Design review of a minibinder against a Bacteroidota DUF1801 domain-containing protein

The starting design is an 81-residue, four-helix minibinder that sits against loops and strands of its target, a DUF1801 domain-containing protein from Bacteroidota. Every structure and binding effect described here is a computational prediction, not a measurement.

Target sequence: MAGTANKTVETAENAFDFIRTVVNDTRREDSLRLIAIIRSETGLEPRMWGTNIVGFGRYHYRYDSGHEGDAPRIGFSPRKHELVLYLAADFEGRAALLHDLGRHRSGKACVYLKKLADADEQVLRKMIAATVDWTRKHYPEGDR

Starting design: SEEEKAMKKLAKKYVKEFDEAGNGDDAMKEVIKKAAKVVKKLAKKFGKSPKDIVEELNKEMRHEGTEFSDAALKELLKELQ

Structure prediction before any mutation:
């Protein structure tokens, strides 16, 4: 019980240490809030993925090309001018949720927010939940 | 592989360039024009369609923390025609 709990806290602290380095005050505060929202919706703890991605959960993928690796089920990256959220592209109802989300840009798998206040939080929470549900359905052998 | 290394290197480059450009229309268009030229080169070099190179590059950019947005991707594919 003791060793695993300490390592998990240190891993989450690495993500919080990274967020502390974010220079823009709004983006830093939004990142902390986003961690809280994701924890609340998923029960998952943050960890660093590479140098700039805060990820939650873990699954293993294998492409038809033979390339394989691990990815977080959901995550975000505070970038110089915006937050980039990694939300699954294929969950049911994604387009409708994006329509209701508020001011944003989007890509195939990413949603870009200049600030969290631009987004309807309840819509965002639905997208977070849908993303994690979708990845658990398609990659059930991951972090669980 | 040589192709995988090239894609990873370019992904890091474009992630940095998008960070510097932000969401400004003129700056983003300039990055996209440069990217289209490189994509055409790599498509020739690796014997793949420009669209396939863009998909591969976009996948690697996600590992670096972003991707081409829908608007950016639309402009990039338009430049490749």
């Amino acid at each position: 019980m003791a060793g695993t709990a300490n390592k998990t806290v240190e891993t989450a602290e690495n993500a919080f240490d990274f967020i502390r380095t974010v220079v823009n005050d709004t983006r830093r505060e939004d990142s902390l809030r986003l961690i809280a929202i994701i924890r609340s919706e998923t029960g998952l703890e943050p960890r660093m993925w590479g140098t700039n991605i805060v990820g939650f959960g873990r699954y293993h993928y294998r492409y038809d090309s033979g390339h394989e690796g691990d990815a977080p089920r959901i995550g975000f990256s505070p970038r110089k001018h915006e937050l980039v959220l990694y939300l699954a592209a294929d969950f049911e109802g994604r387009a409708a949720l994006l329509h209701d989300l508020g001011r944003h840009r989007s890509g195939k798998a990413c949603v870009y927010l200049k600030k969290l206040a631009d987004a309807d939080e309840q819509v965002l929470r639905k997208m977070i939940a849908a993303t994690v549900d979708w990845t658990r359905k398609h990659y059930p052998e991951g972090d669980r | 592989s040589e192709e995988e290394k090239a894609m990873k290197k370019l992904a890091k480059k474009y992630v940095k360039e998008f960070d510097e450009a932000g969401n400004g229309d003129d700056a983003m268009k300039e990055v996209i024009k440069k990217a289209a030229k490189v994509v055409k080169k790599l498509a020739k070099k690796f014997g793949k369609s420009p669209k396939d190179i863009v998909e591969e590059l976009n996948k690697e950019m996600r590992h670096e923390g972003t991707e081409f947005s829908d608007a950016a991707l639309k402009e990039l594919l338009k430049e490749l025609q």

The binder's loop between helices 3 and 4 supplies much of the interface. Its Glu67 hydrogen-bonds to the backbone of target Lys108, Ala109 and Cys110, its Gly65 backbone to target Tyr86, and its Ser69 to target Arg105. Nearby, binder Asp70 bonds to target Ser106. On helix 1, Asp19 and Glu20 form salt bridges with target Arg79 and Lys80, respectively. Each mutant alters the best binder so far, called the parent sequence, and is compared with it.

With lysine in place of Glu67 and proline in place of Asp70, predicted binding is reduced. The mutant has no reliable pose, so the cause must be inferred: lysine cannot accept glutamate's hydrogen bonds, and proline removes a carboxylate and a backbone NH at the start of helix 4.

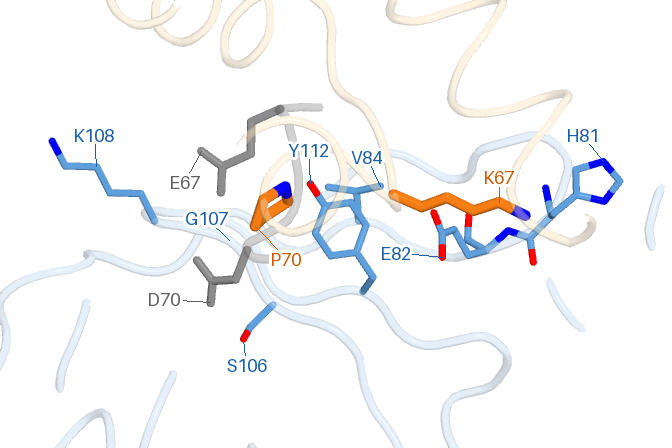
Lysine in place of Glu67 and proline in place of Asp70, laid onto the parent pose near target Ser106 and Lys108, with old side chains gray, new ones orange and target residues blue. Only one of the repeated predictions is pictured each time, with dashes for its possible hydrogen bonds; the text goes by what most predictions agree on, which may be fewer bonds.

Relative to the parent sequence, tyrosine in place of Glu20, glutamate in place of Arg62 and arginine in place of Glu67 seem to disfavor the modelled complex. Its placement is uncertain. Arg62, on helix 3, only grazes the target in the parent, so losing the two well-engaged glutamates is the likelier cost.

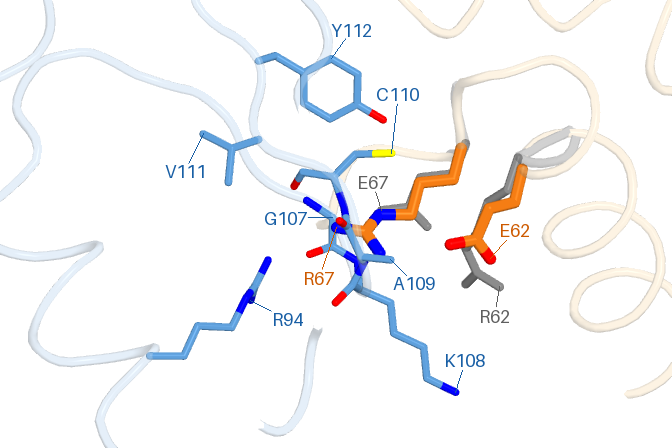
Arginine in place of Glu67 and glutamate in place of Arg62, overlaid on the parent pose near target Lys108 and Cys110.

The mutant with proline in place of Arg62, aspartate in place of Glu64, serine in place of Glu67 and threonine in place of Ser69 is dropped, as it is predicted to bind worse. No dependable pose emerges. Proline may distort helix 3, and serine is probably too short to replace Glu67.

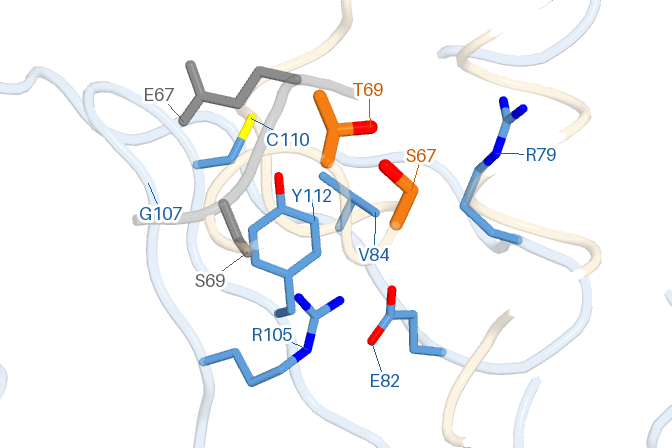
Serine in place of Glu67 and threonine in place of Ser69, overlaid on the parent pose near target Arg105 and Cys110.

Aspartate in place of Glu64, with glutamate in place of Asp70, is likely a setback. The parent residues bond to target Arg79 and Ser106, while the mutant cannot be placed with confidence. Both charges are preserved, which suggests that side-chain length matters at one site or both.

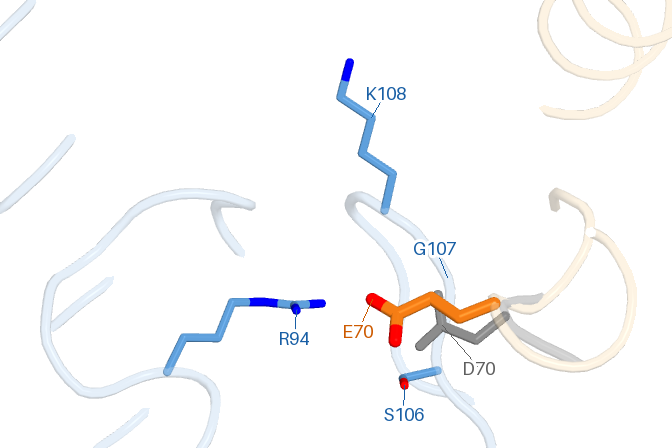
Glutamate in place of Asp70, with target Ser106 and Gly107.

Glutamate in place of Lys13, aspartate in place of Asn23, arginine in place of Met28 and serine in place of Gly65 together greatly weaken predicted affinity. The new contacts are unresolved. In the parent, Asn23 and Gly65 bond to target Arg105 and Tyr86. Lys13 and Met28 have no lasting target contact, though changing them could disturb the fold.

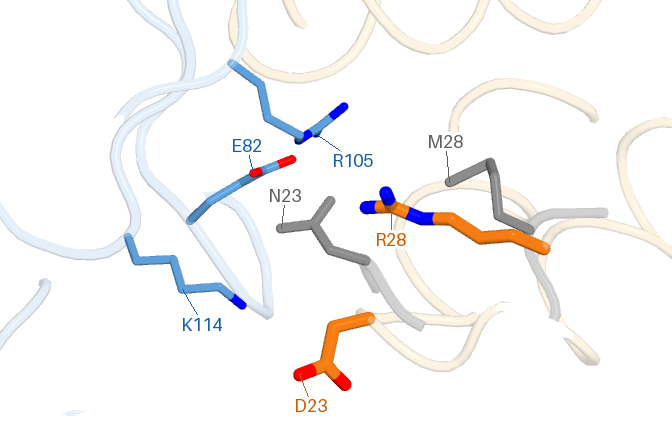
Aspartate in place of Asn23 and arginine in place of Met28, overlaid on the parent pose near target Glu82, Arg105 and Lys114.

With tryptophan in place of both Glu20 and Gly65, serine in place of Glu67 and phenylalanine in place of Ser69, computed binding falls. Again the pose is unreliable. Large rings may crowd the binder's loop just as it loses the Glu67 carboxylate. The starting design remains the parent sequence.

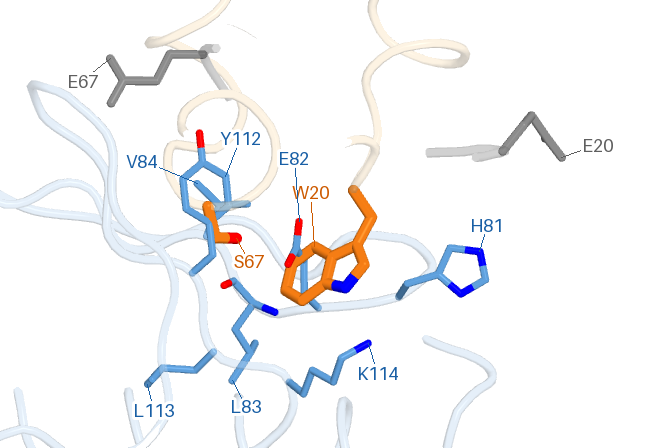
Serine in place of Glu67 and tryptophan in place of Glu20, overlaid on the parent pose near target His81 and Tyr112.

Aspartate in place of Ser69 seems to favor the modelled complex and is carried forward. The hydrogen bond to target Arg105 becomes a salt bridge, and the residue rests against target Ser106 as well as Tyr112. Charge pairing plausibly explains the gain, even though binder Asp19 loses its bridge to target Arg79.

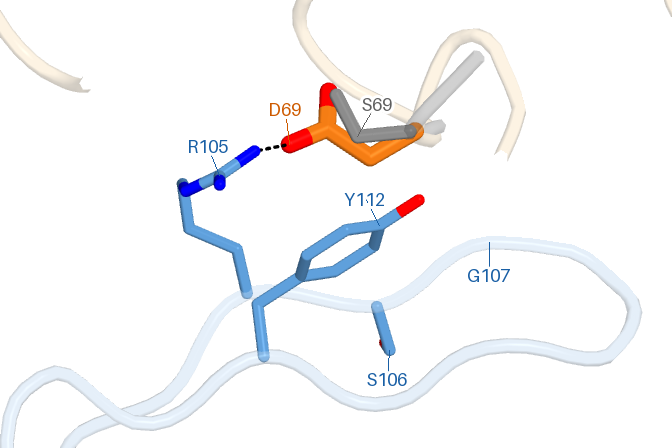
Aspartate in place of Ser69, with target Arg105, Ser106 and Tyr112.

The mutant with tyrosine in place of Asn23 is dropped, with weaker binding expected. This residue, in the loop after helix 1, trades a hydrogen bond to target Arg105 and contact with Lys114 for packing against target Glu82 and Arg105. Binder Asp69 stops packing against that arginine, so the ring may interfere there.

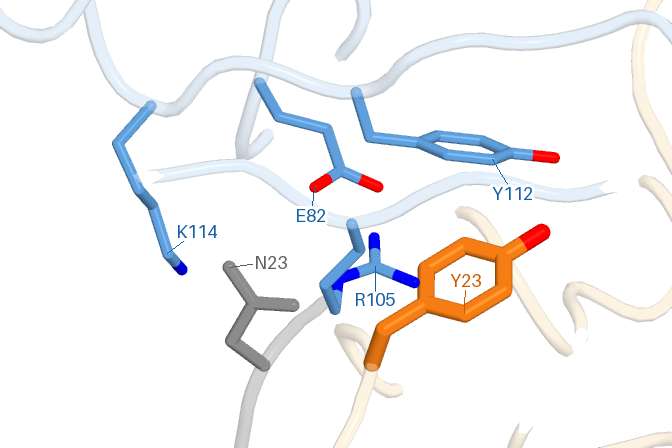
Tyrosine in place of Asn23, with target Glu82, Arg105 and Lys114.

Arginine in place of both Lys8 and Thr66 is likely an improvement, and both are kept. On helix 1, Arg8 reaches target Ala5 as well as Asn6. Loop residue 66 exchanges a hydrogen bond to target Tyr112 for packing and gains a salt bridge to target Glu82. These contacts may outweigh the like charges of target Arg79 and Arg105 nearby.

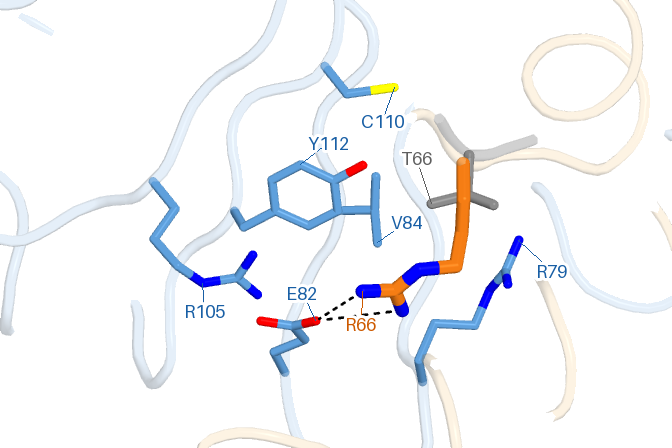
Arginine in place of Thr66, with target Arg79, Glu82, Arg105 and Tyr112.

Phenylalanine in place of Lys59 leaves predicted affinity about as it is, and the parent sequence stands. The lysine, on helix 3, has no stable contact in this parent, whereas the ring lies against target Tyr63 and His67. Binder Arg8 meanwhile loses target Ala5. Added packing need not bring a net gain.

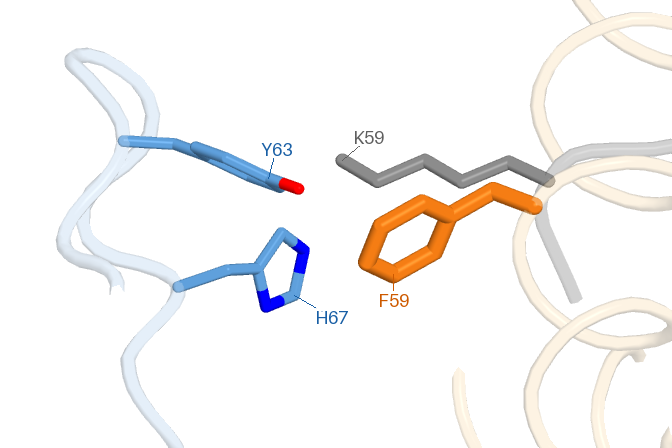
Phenylalanine in place of Lys59, with target Tyr63 and His67.

With asparagine in place of Glu4 and arginine in place of Glu20, predicted binding is reduced. Binder position 4 is peripheral either way. Arg20 gives up the salt bridge to target Lys80 and the backbone bond to target His81, making charge reversal the more plausible cause.

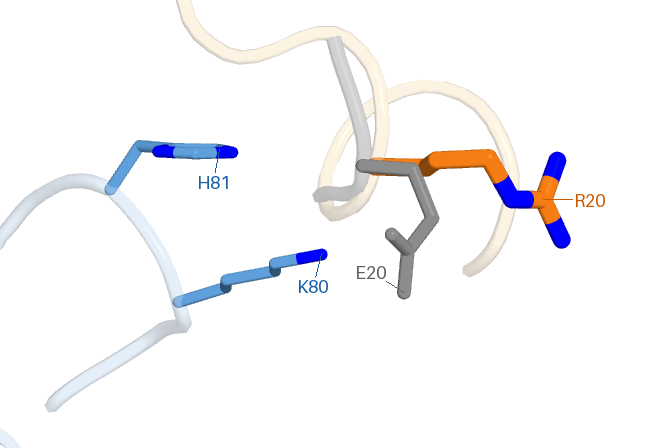
Arginine in place of Glu20, with target Lys80 and His81.

Tyrosine in place of both Asn23 and Leu77, phenylalanine in place of Lys59 and glutamine in place of His63 appear to favor the computed complex, and all are retained. Phe59 gains contact with target Tyr61, Tyr63 and His67. Tyr23 still touches target Lys114, Gln63 keeps a backbone bond to target Thr8, and Tyr77 on helix 4 has no steady partner. Neither Tyr23 nor Phe59 helps alone in earlier parents, and the contacts do not explain why the combination does.

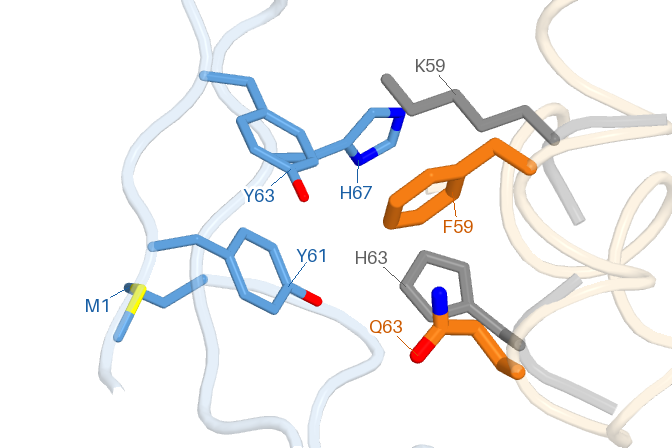
Glutamine in place of His63 and phenylalanine in place of Lys59, with target Tyr61, Tyr63 and His67.

The mutant with aspartate in place of both Glu20 and Gly24 and alanine in place of Glu60 is a keeper, predicted to bind better. Asp20 preserves the bridge to target Lys80 and makes a backbone bond to target His81. Asp24 and Ala60 hold no lasting contacts, but binder Tyr23 now hydrogen-bonds to target Glu82 and the Lys114 backbone, suggesting a better-seated loop.

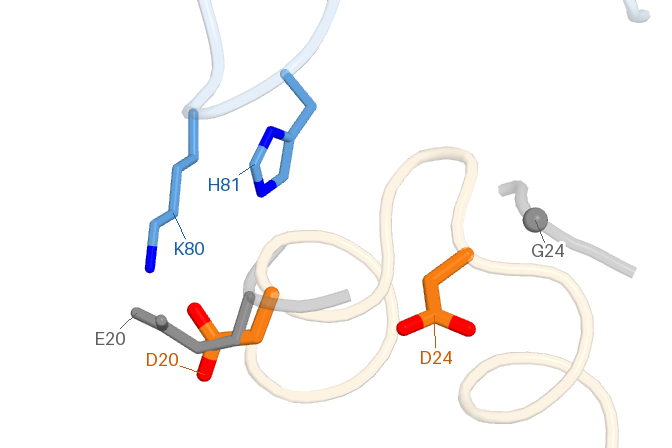
Aspartate in place of Glu20 and Gly24, with target Lys80 and His81.

Leucine in place of both Lys12 and Tyr23 is likely a step back. Position 12 on helix 1 loses its hydrogen bond to target Asn6. Leu23 still touches target Lys114 but lacks the tyrosine's hydrogen bonds and its packing against target His81 and Glu82. Either loss could be responsible.

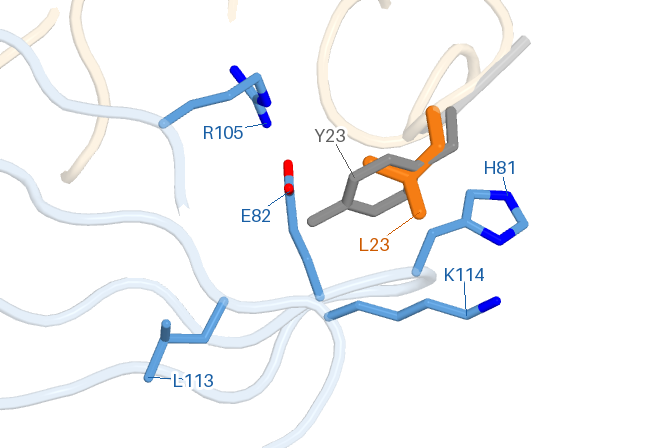
Leucine in place of Tyr23, with target His81, Glu82 and Lys114.

Phenylalanine in place of Tyr14 and methionine in place of Arg66 improve predicted affinity and enter the parent sequence. Position 14 has no steady target contact either way. Met66 forfeits the bridge to target Glu82 but settles against target Arg79, Val84 and Tyr112, and binder Phe18 joins it on that tyrosine. A neutral, flexible side chain probably supplies packing without repelling the target's arginines.

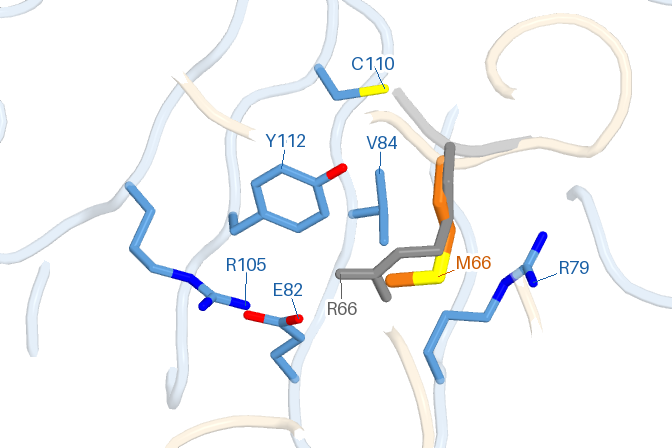
Methionine in place of Arg66, with target Arg79, Val84 and Tyr112.

With aspartate in place of Tyr23, lysine in place of Phe59, histidine in place of Gln63 and serine in place of Met66, predicted binding is sharply reduced. Asp23 forms a salt bridge with target Lys114, Lys59 stays against target Tyr63, His63 moves from target Ala2 to Thr8 and Tyr63, and Ser66 bonds to target Tyr112. These contacts apparently cannot replace the packing of binder Tyr23, Met66 and Phe18.

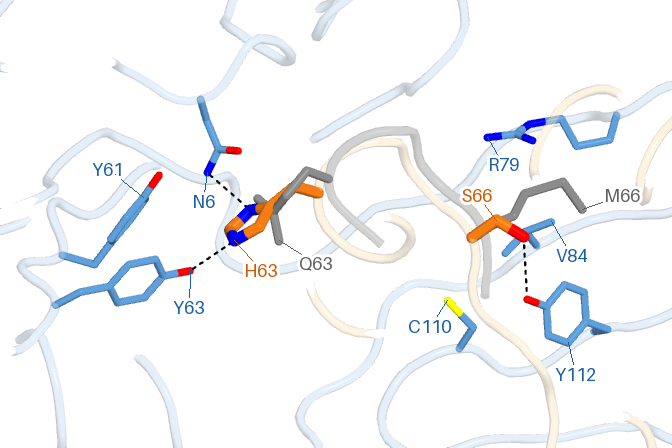
Histidine in place of Gln63 and serine in place of Met66, with target Tyr63, Val84 and Tyr112.

The best design is therefore the parent sequence that adds Phe14 and Met66. It is predicted to bind far better than the start, with a confidently modelled interface.

Final design: SEEEKAMRKLAKKFVKEFDDAGYDDDAMKEVIKKAAKVVKKLAKKFGKSPKDIVEELNFAMRQEGMEFDDAALKELYKELQ

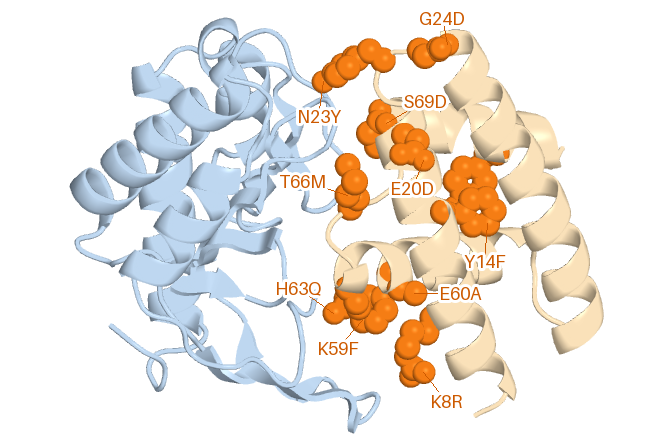
The final complex, with the target pale blue, the binder pale orange and side chains that differ from the start as orange spheres.

The predictions favor a binder that meets this target's basic loops with acids: Glu67 against the backbone of target residues 108 to 110, Asp69 at target Arg105, Asp70 at target Ser106, and Asp19 and Asp20 by target Arg79 and Lys80. Only Asp69 has its benefit isolated by a single substitution. They also favor keeping binder Gly65, with methionine at 66 against target Val84 and Tyr112. Binder Tyr23 seems useful where it can bond to target Glu82, while Phe59 alone is neutral. The changes to avoid, each seen only in combination, are replacing Glu67, putting a positive charge at 20, introducing proline at 62 or 70, and trading the packing at 23 and 66 for small polar side chains.